Engineer: The target is the fused phosphoenolpyruvate-protein phosphotransferase PtsP/GAF domain protein from unclassified Chloroflexota.

Target sequence, possibly a single domain: MEANTAQDHLFQALYCVARTVNSSLDIMQVLQTIVNSTTEALSAKACSLRLLGPDHTHLLFGAAHGLSTGYRAKGPVALDQSDVDRQALAQRRTVYIPDARIDARFQYAQAAREEGIVSVLVVPLYVQDQPLGVLRVYTGSQRTFSEPELALAEAIGSLSALAIENGRLYERLNRNYHAAVEFGQREFE

Starting minibinder: NSEETLEKRTALFKELVSLQTELYNKKREVLDSIDEMTEEEMAEAFEKIQEIRKKINEVLDKLEKV

Analyst: Every structure, gain, loss and neutral effect here is a computational estimate, not a measurement.

Engineer: Do the binder substitutions p.Leu16Ala, p.Met42Phe, p.Phe46Thr and p.Arg53Glu reduce its hold on the target?

Analyst: Yes, the predicted hold is reduced. Thr46 loses the phenylalanine's packing against target Phe183 and Glu187, and Glu53 gives up a salt bridge to target Glu189. Position 42 trades target Phe183 for Tyr177, Ala16 makes no lasting contact, and the binder shifts. The starting design remains the current lead.

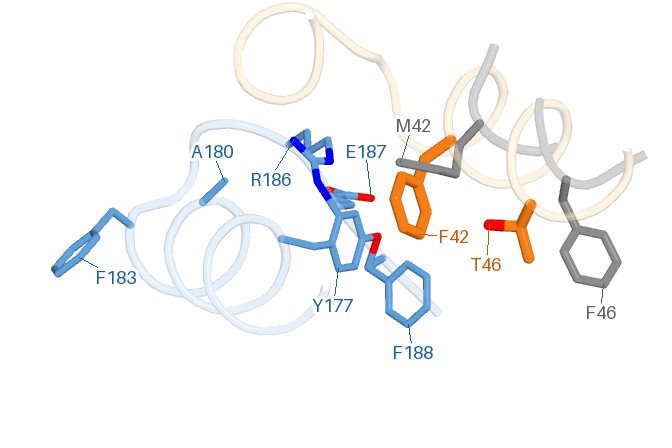
Substitutions p.Met42Phe and p.Phe46Thr near target Tyr177, Phe183 and Glu187, with old side chains gray, new ones orange and target residues blue. Here and below, any dashes link polar atoms that lie close in one sampled model; a bond that most other predictions lack is treated as absent in the text.

Engineer: How would p.Asn25Gly, p.Arg28Gln, p.Asp35Thr and p.Leu63Glu change engagement?

Analyst: They greatly weaken predicted engagement, leaving no reliable placement. Of the replaced residues, only Leu63 has substantial contacts, with target Phe11 and Tyr15. A charge probably suits those rings poorly, and Gly25 may also loosen the binder's first helix.

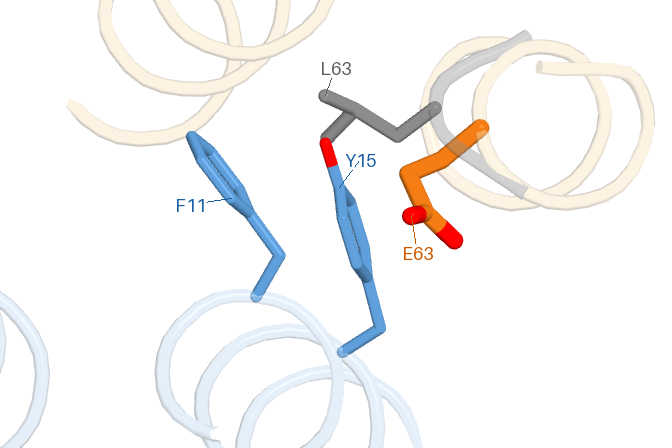
Substitution p.Leu63Glu beside target Phe11 and Tyr15.

Engineer: Do p.Leu16Tyr, p.Asn57Gln and p.Leu63Ile make it a weaker binder?

Analyst: Not weaker, just about equivalent in the predictions. Tyr16 hydrogen-bonds to the backbone of target Ala18 and meets target Leu159, Gln57 bonds to target Asn22, and Ile63 preserves the leucine's contacts. The added bonds bring no clear benefit, so the current lead stays.

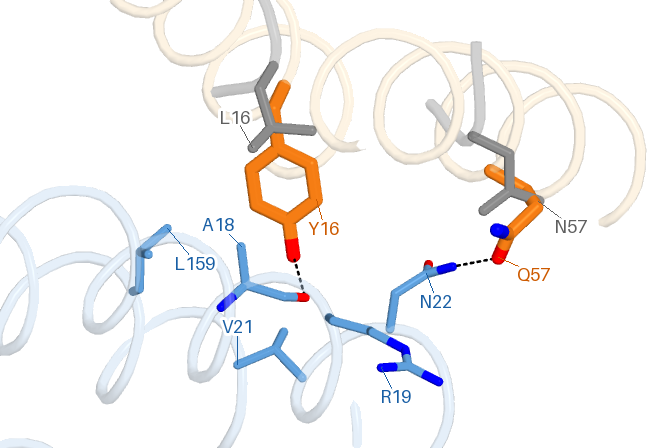
Substitutions p.Leu16Tyr and p.Asn57Gln with target Ala18, Asn22 and Leu159.

Engineer: After p.Arg9Tyr, p.Leu23Asn, p.Ile34Val and p.Asp35Phe, how well does it bind?

Analyst: Probably less well, by the predictions, and its position is uncertain. Tyrosine cannot reproduce Arg9's salt bridge to target Asp8, and valine may cover target Leu173 and Tyr177 less fully than Ile34.

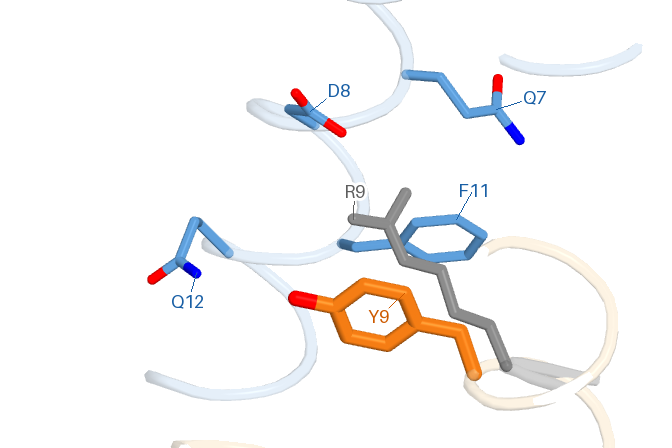
Substitution p.Arg9Tyr near target Asp8 and Phe11.

Engineer: What is the expected effect of p.Asn25Asp, p.Asp35Ser and p.Arg53Gln?

Analyst: Essentially no effect on binding is expected, and none is kept. Asp25 gains a hydrogen bond to target Gln128, while Ser35 and Gln53 make no stable contact. Arg53's bonds to target Asn22 and Glu189 therefore seem dispensable, or their loss is offset.

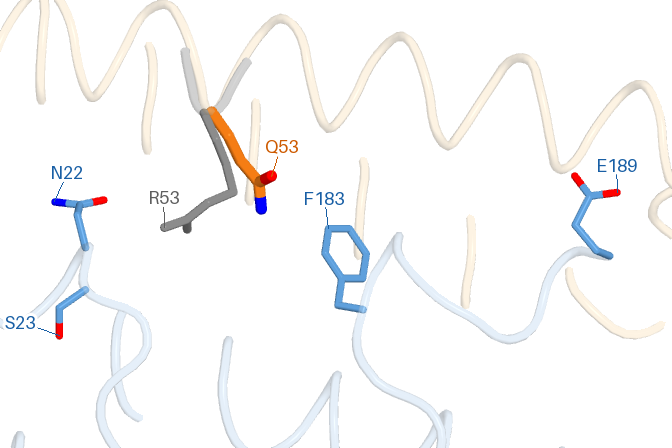
Substitution p.Arg53Gln with target Asn22 and Glu189.

Engineer: Is the mutant with p.Phe13Lys, p.Leu23Tyr and p.Ala43Leu a poorer binder than the current lead?

Analyst: Yes, it is predicted to be far poorer, with no dependable bound arrangement. Phe13 normally rests on target Phe11 and Leu14, a greasy patch likely to disfavor lysine's charge. Binder positions 23 and 43 have no steady contacts to lose, though extra bulk there could matter.

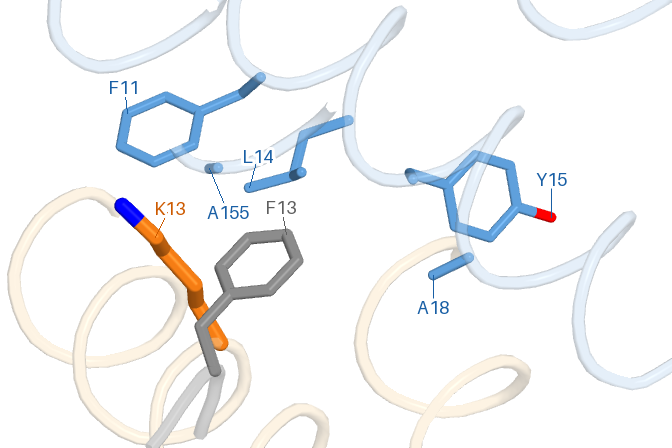
Substitution p.Phe13Lys beside target Phe11 and Leu14.

Engineer: Do p.Asn25Tyr, p.Arg53Tyr and p.Ile56Met loosen the hold?

Analyst: No, the modelled hold is about the same, so the current lead stands. Tyr25 leans on target Gln128, and Met56 keeps the contact with target Asn22. Tyr53 loses the arginine's bonds, perhaps balanced by new contacts from binder Gln20 and Leu23 to target Asn166.

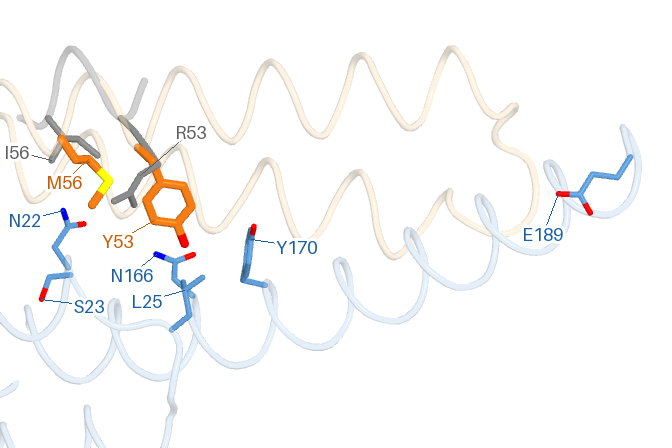
Substitutions p.Arg53Tyr and p.Ile56Met near target Asn22, Tyr170 and Glu189.

Engineer: How would p.Arg9Glu, p.Phe13Tyr, p.Gln20Asn and p.Ala43Gly alter engagement?

Analyst: They weaken computed engagement. Without a trustworthy structure the reasons are tentative: Glu9 may repel target Asp8, and Tyr13 would bring a polar hydroxyl toward target Phe11 and Leu14.

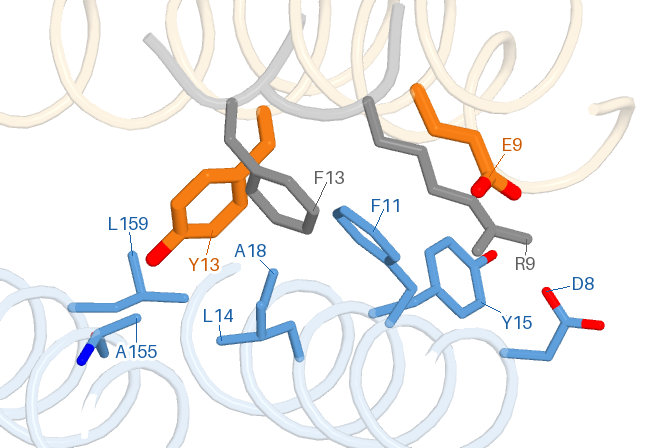
Substitutions p.Phe13Tyr and p.Arg9Glu with target Asp8, Phe11 and Leu14.

Engineer: Do p.Leu6Met, p.Ile34Phe and p.Arg53Lys give a weaker binder?

Analyst: A stronger one is predicted, and this mutant becomes the current lead. Met6 newly reaches target Gln7, while Phe34 keeps target Tyr177 and exchanges target Leu173 for Asn176. That packing may outweigh the bonds lost at position 53 and a close approach of like charges, binder Arg28 and target Arg172. No single substitution can be credited.

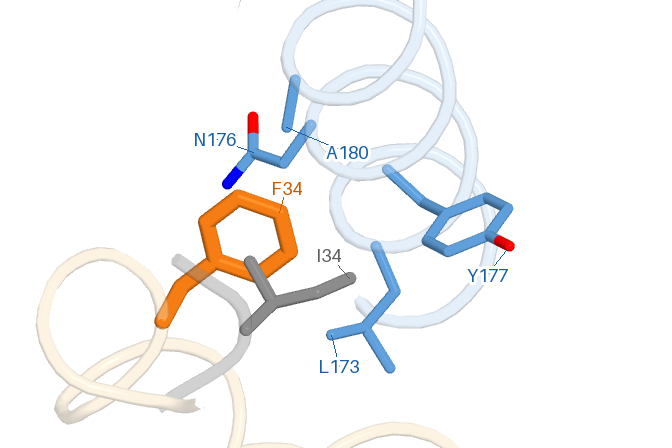
Substitution p.Ile34Phe among target Leu173, Asn176 and Tyr177.

Engineer: After p.Thr21Leu, p.Asn25Thr, p.Leu63His and p.Glu64Lys, how well does it bind?

Analyst: Much less well, according to the predictions. Leu21 gains packing on target Gln128 and Leu162, but Thr25 drops the hydrogen bond to that glutamine, and His63 loses target Phe11. Salt bridges from binder positions 61 and 64 to target Arg19 both vanish, plausibly because Lys64 reverses a complementary charge.

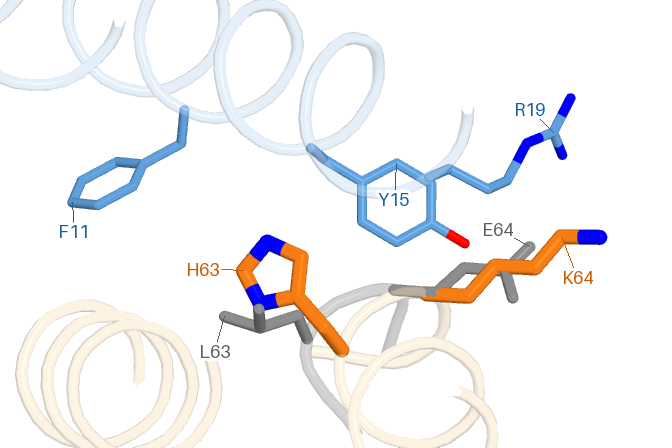
Substitutions p.Leu63His and p.Glu64Lys near target Phe11, Tyr15 and Arg19.

Engineer: What effect is expected from p.Lys27Gln, p.Glu39Met, p.Lys48Glu and p.Asn57Ile?

Analyst: They are expected to enhance binding greatly, and all four join the current lead. Gln27 retains the lysine's contacts with target Leu169 and the Asn166 backbone, adds another hydrogen bond to that asparagine, and nestles against target Tyr170 and Leu173. Met39 covers target Tyr177, Ala180 and Val181, where glutamate has no lasting contact. Glu48 stays off the interface and Ile57 only grazes it. Uncharged side chains at 27 and 39 probably suit this largely hydrophobic stretch, though neither is tested alone.

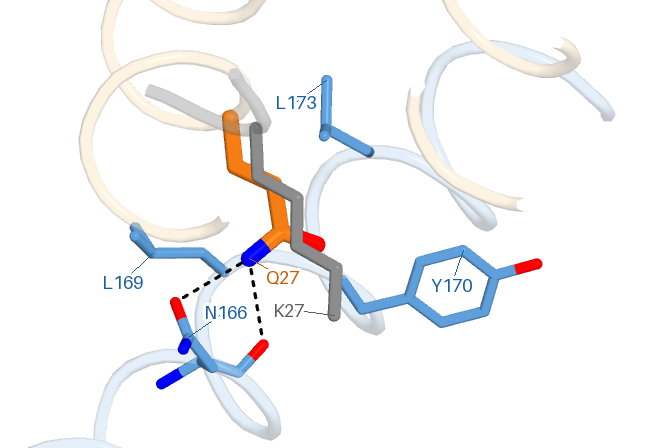
Substitution p.Lys27Gln with target Asn166, Leu169, Tyr170 and Leu173.

Engineer: Is the mutant with p.Arg9Gly, p.Leu23Ile, p.Phe34Asp and p.Lys53Ala poorer than the current lead?

Analyst: Yes, a far poorer binder is predicted. Gly9 forfeits the salt bridge to target Asp8, Asp34 loses the packing on target Asn176 and Tyr177, and Ala53 cannot reach target Tyr170. Ile23 still meets target Asn166. The scattered losses probably add up.

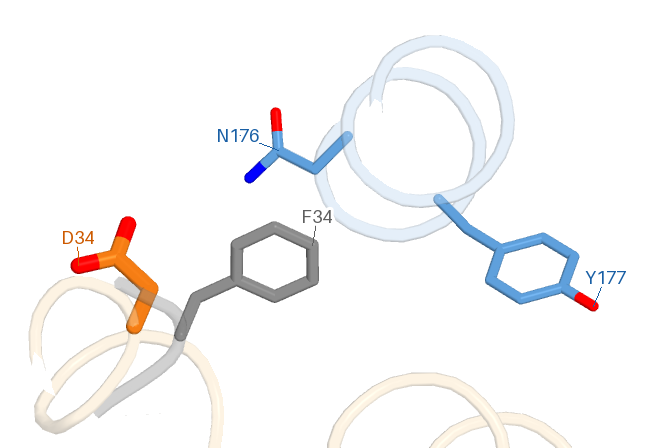
Substitution p.Phe34Asp beside target Asn176 and Tyr177.

Engineer: Do p.Phe13Leu, p.Gln20Pro and p.Ala43Pro reduce the hold?

Analyst: Yes, the computed hold is reduced. Leu13 only brushes target Phe11 and Leu14, suggesting that size matters there as well as hydrophobicity. Pro20 loses the hydrogen bond to target Asn22, and both prolines may strain their helices.

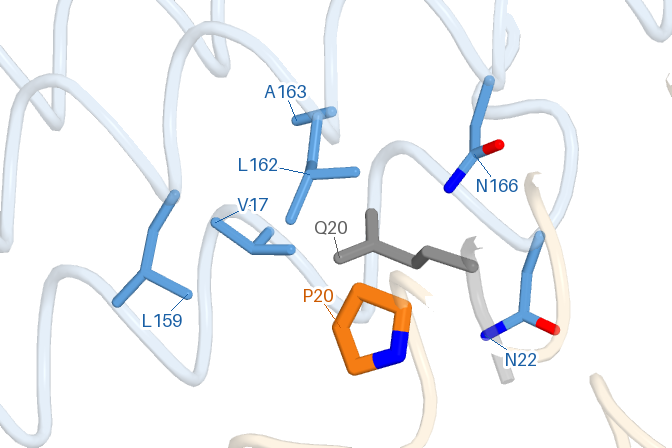
Substitution p.Gln20Pro near target Asn22, Leu162 and Asn166.

Engineer: How would p.Phe13Ala, p.Gln27Met, p.Ala43Glu and p.Asp61Lys change engagement?

Analyst: They weaken modelled engagement. Met27 fills the glutamine's site but lacks its hydrogen bonds to target Asn166. Ala13 gives up the ring's packing, and Lys61 breaks the salt bridge to target Arg19. Glu43's closer contact with target Tyr177 apparently cannot compensate.

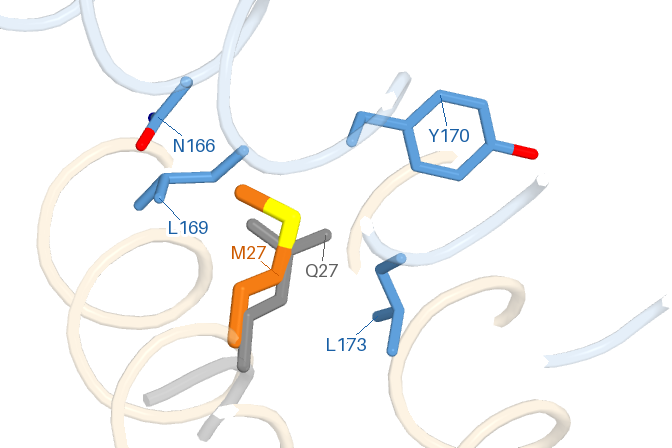
Substitution p.Gln27Met among target Asn166, Leu169, Tyr170 and Leu173.

Engineer: Do p.Gln27Lys, p.Leu31His, p.Lys53Ala and p.Glu64Thr make it weaker?

Analyst: Yes, much weaker in the predictions, with no convincing docked structure. Lys27 presumably undoes the glutamine's added contacts, His31 puts a polar ring by target Leu169 and Leu173, and Thr64 has no charge to pair with target Arg19.

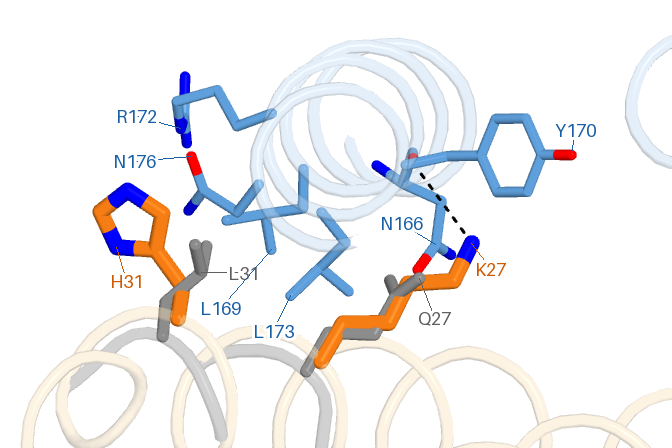
Substitutions p.Gln27Lys and p.Leu31His with target Asn166, Leu169 and Leu173.

Engineer: After p.Arg9Glu, p.Phe13Arg, p.Leu31Phe and p.Leu63Ile, how well does it bind?

Analyst: It is predicted to bind far less well, and its placement is unresolved. Likely causes are Glu9 facing the like charge of target Asp8 and Arg13 meeting a hydrophobic patch. Phe31 may crowd its site, whereas Ile63 is tolerated in an earlier mutant.

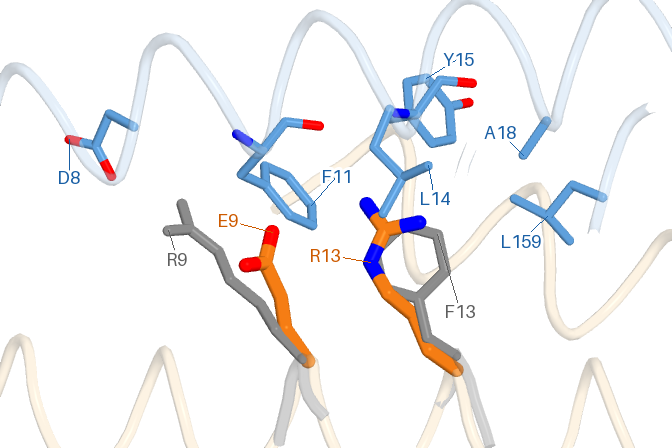
Substitutions p.Phe13Arg and p.Arg9Glu, laid onto the earlier design's pose, near target Asp8, Phe11 and Leu14.

Engineer: What is the expected effect of p.Asn25Gln, p.Phe46His and p.Lys53Pro?

Analyst: Little change in binding is expected, and the current lead stays. Gln25 loses the hydrogen bond to target Gln128, His46 keeps only target Tyr177, and Pro53 leaves target Tyr170. The contacts do not explain why these losses are tolerated.

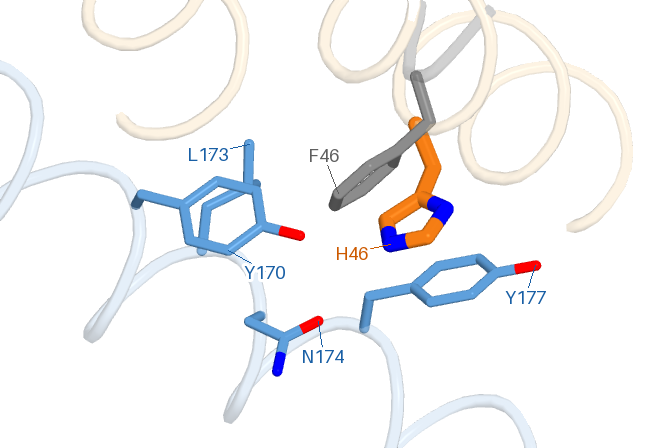
Substitution p.Phe46His beside target Tyr170, Leu173, Asn174 and Tyr177.

Engineer: Which design is best overall?

Analyst: The one carrying p.Leu6Met, p.Lys27Gln, p.Ile34Phe, p.Glu39Met, p.Lys48Glu, p.Arg53Lys and p.Asn57Ile. It has a confidently modelled interface and is predicted to bind far better than the start.

Final sequence: NSEETMEKRTALFKELVSLQTELYNKQREVLDSFDEMTMEEMAEAFEEIQEIKKKIIEVLDKLEKV

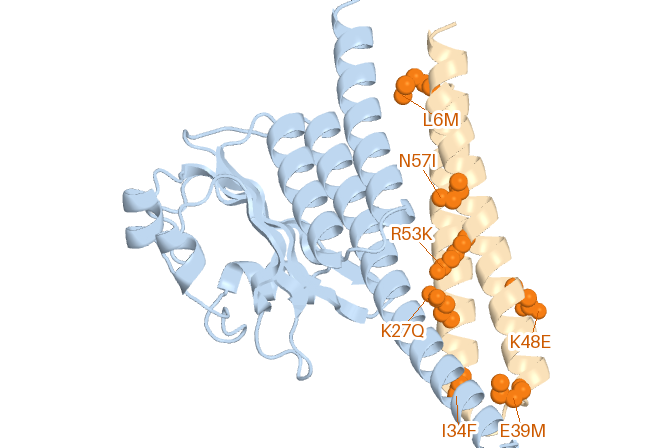
The final complex, with the target pale blue, the binder pale orange and side chains that differ from the start as orange spheres.

Engineer: What does this target want from a binder?

Analyst: The substitutions come in groups, so each preference is an inference. At one end, the predictions favor binder Arg9 opposite target Asp8, Phe13 on target Phe11 and Leu14, and leucine or isoleucine at 63 against target Phe11 and Tyr15. Acidic residues at 61 and 64 complement target Arg19.

In the middle, they favor glutamines at 20 and 27, hydrogen-bonding to target Asn22 and Asn166, with binder Tyr24 and Leu31 around target Leu169. At the other end, they favor large hydrophobic residues, binder Phe34 and Met39, around target Tyr177.

Binder positions 25 and 53 accept varied side chains. The predictions argue against replacing Arg9 or Phe13, placing charges at 34 or 63, pointing lysines toward target Arg19, and removing the glutamine amides at 20 and 27.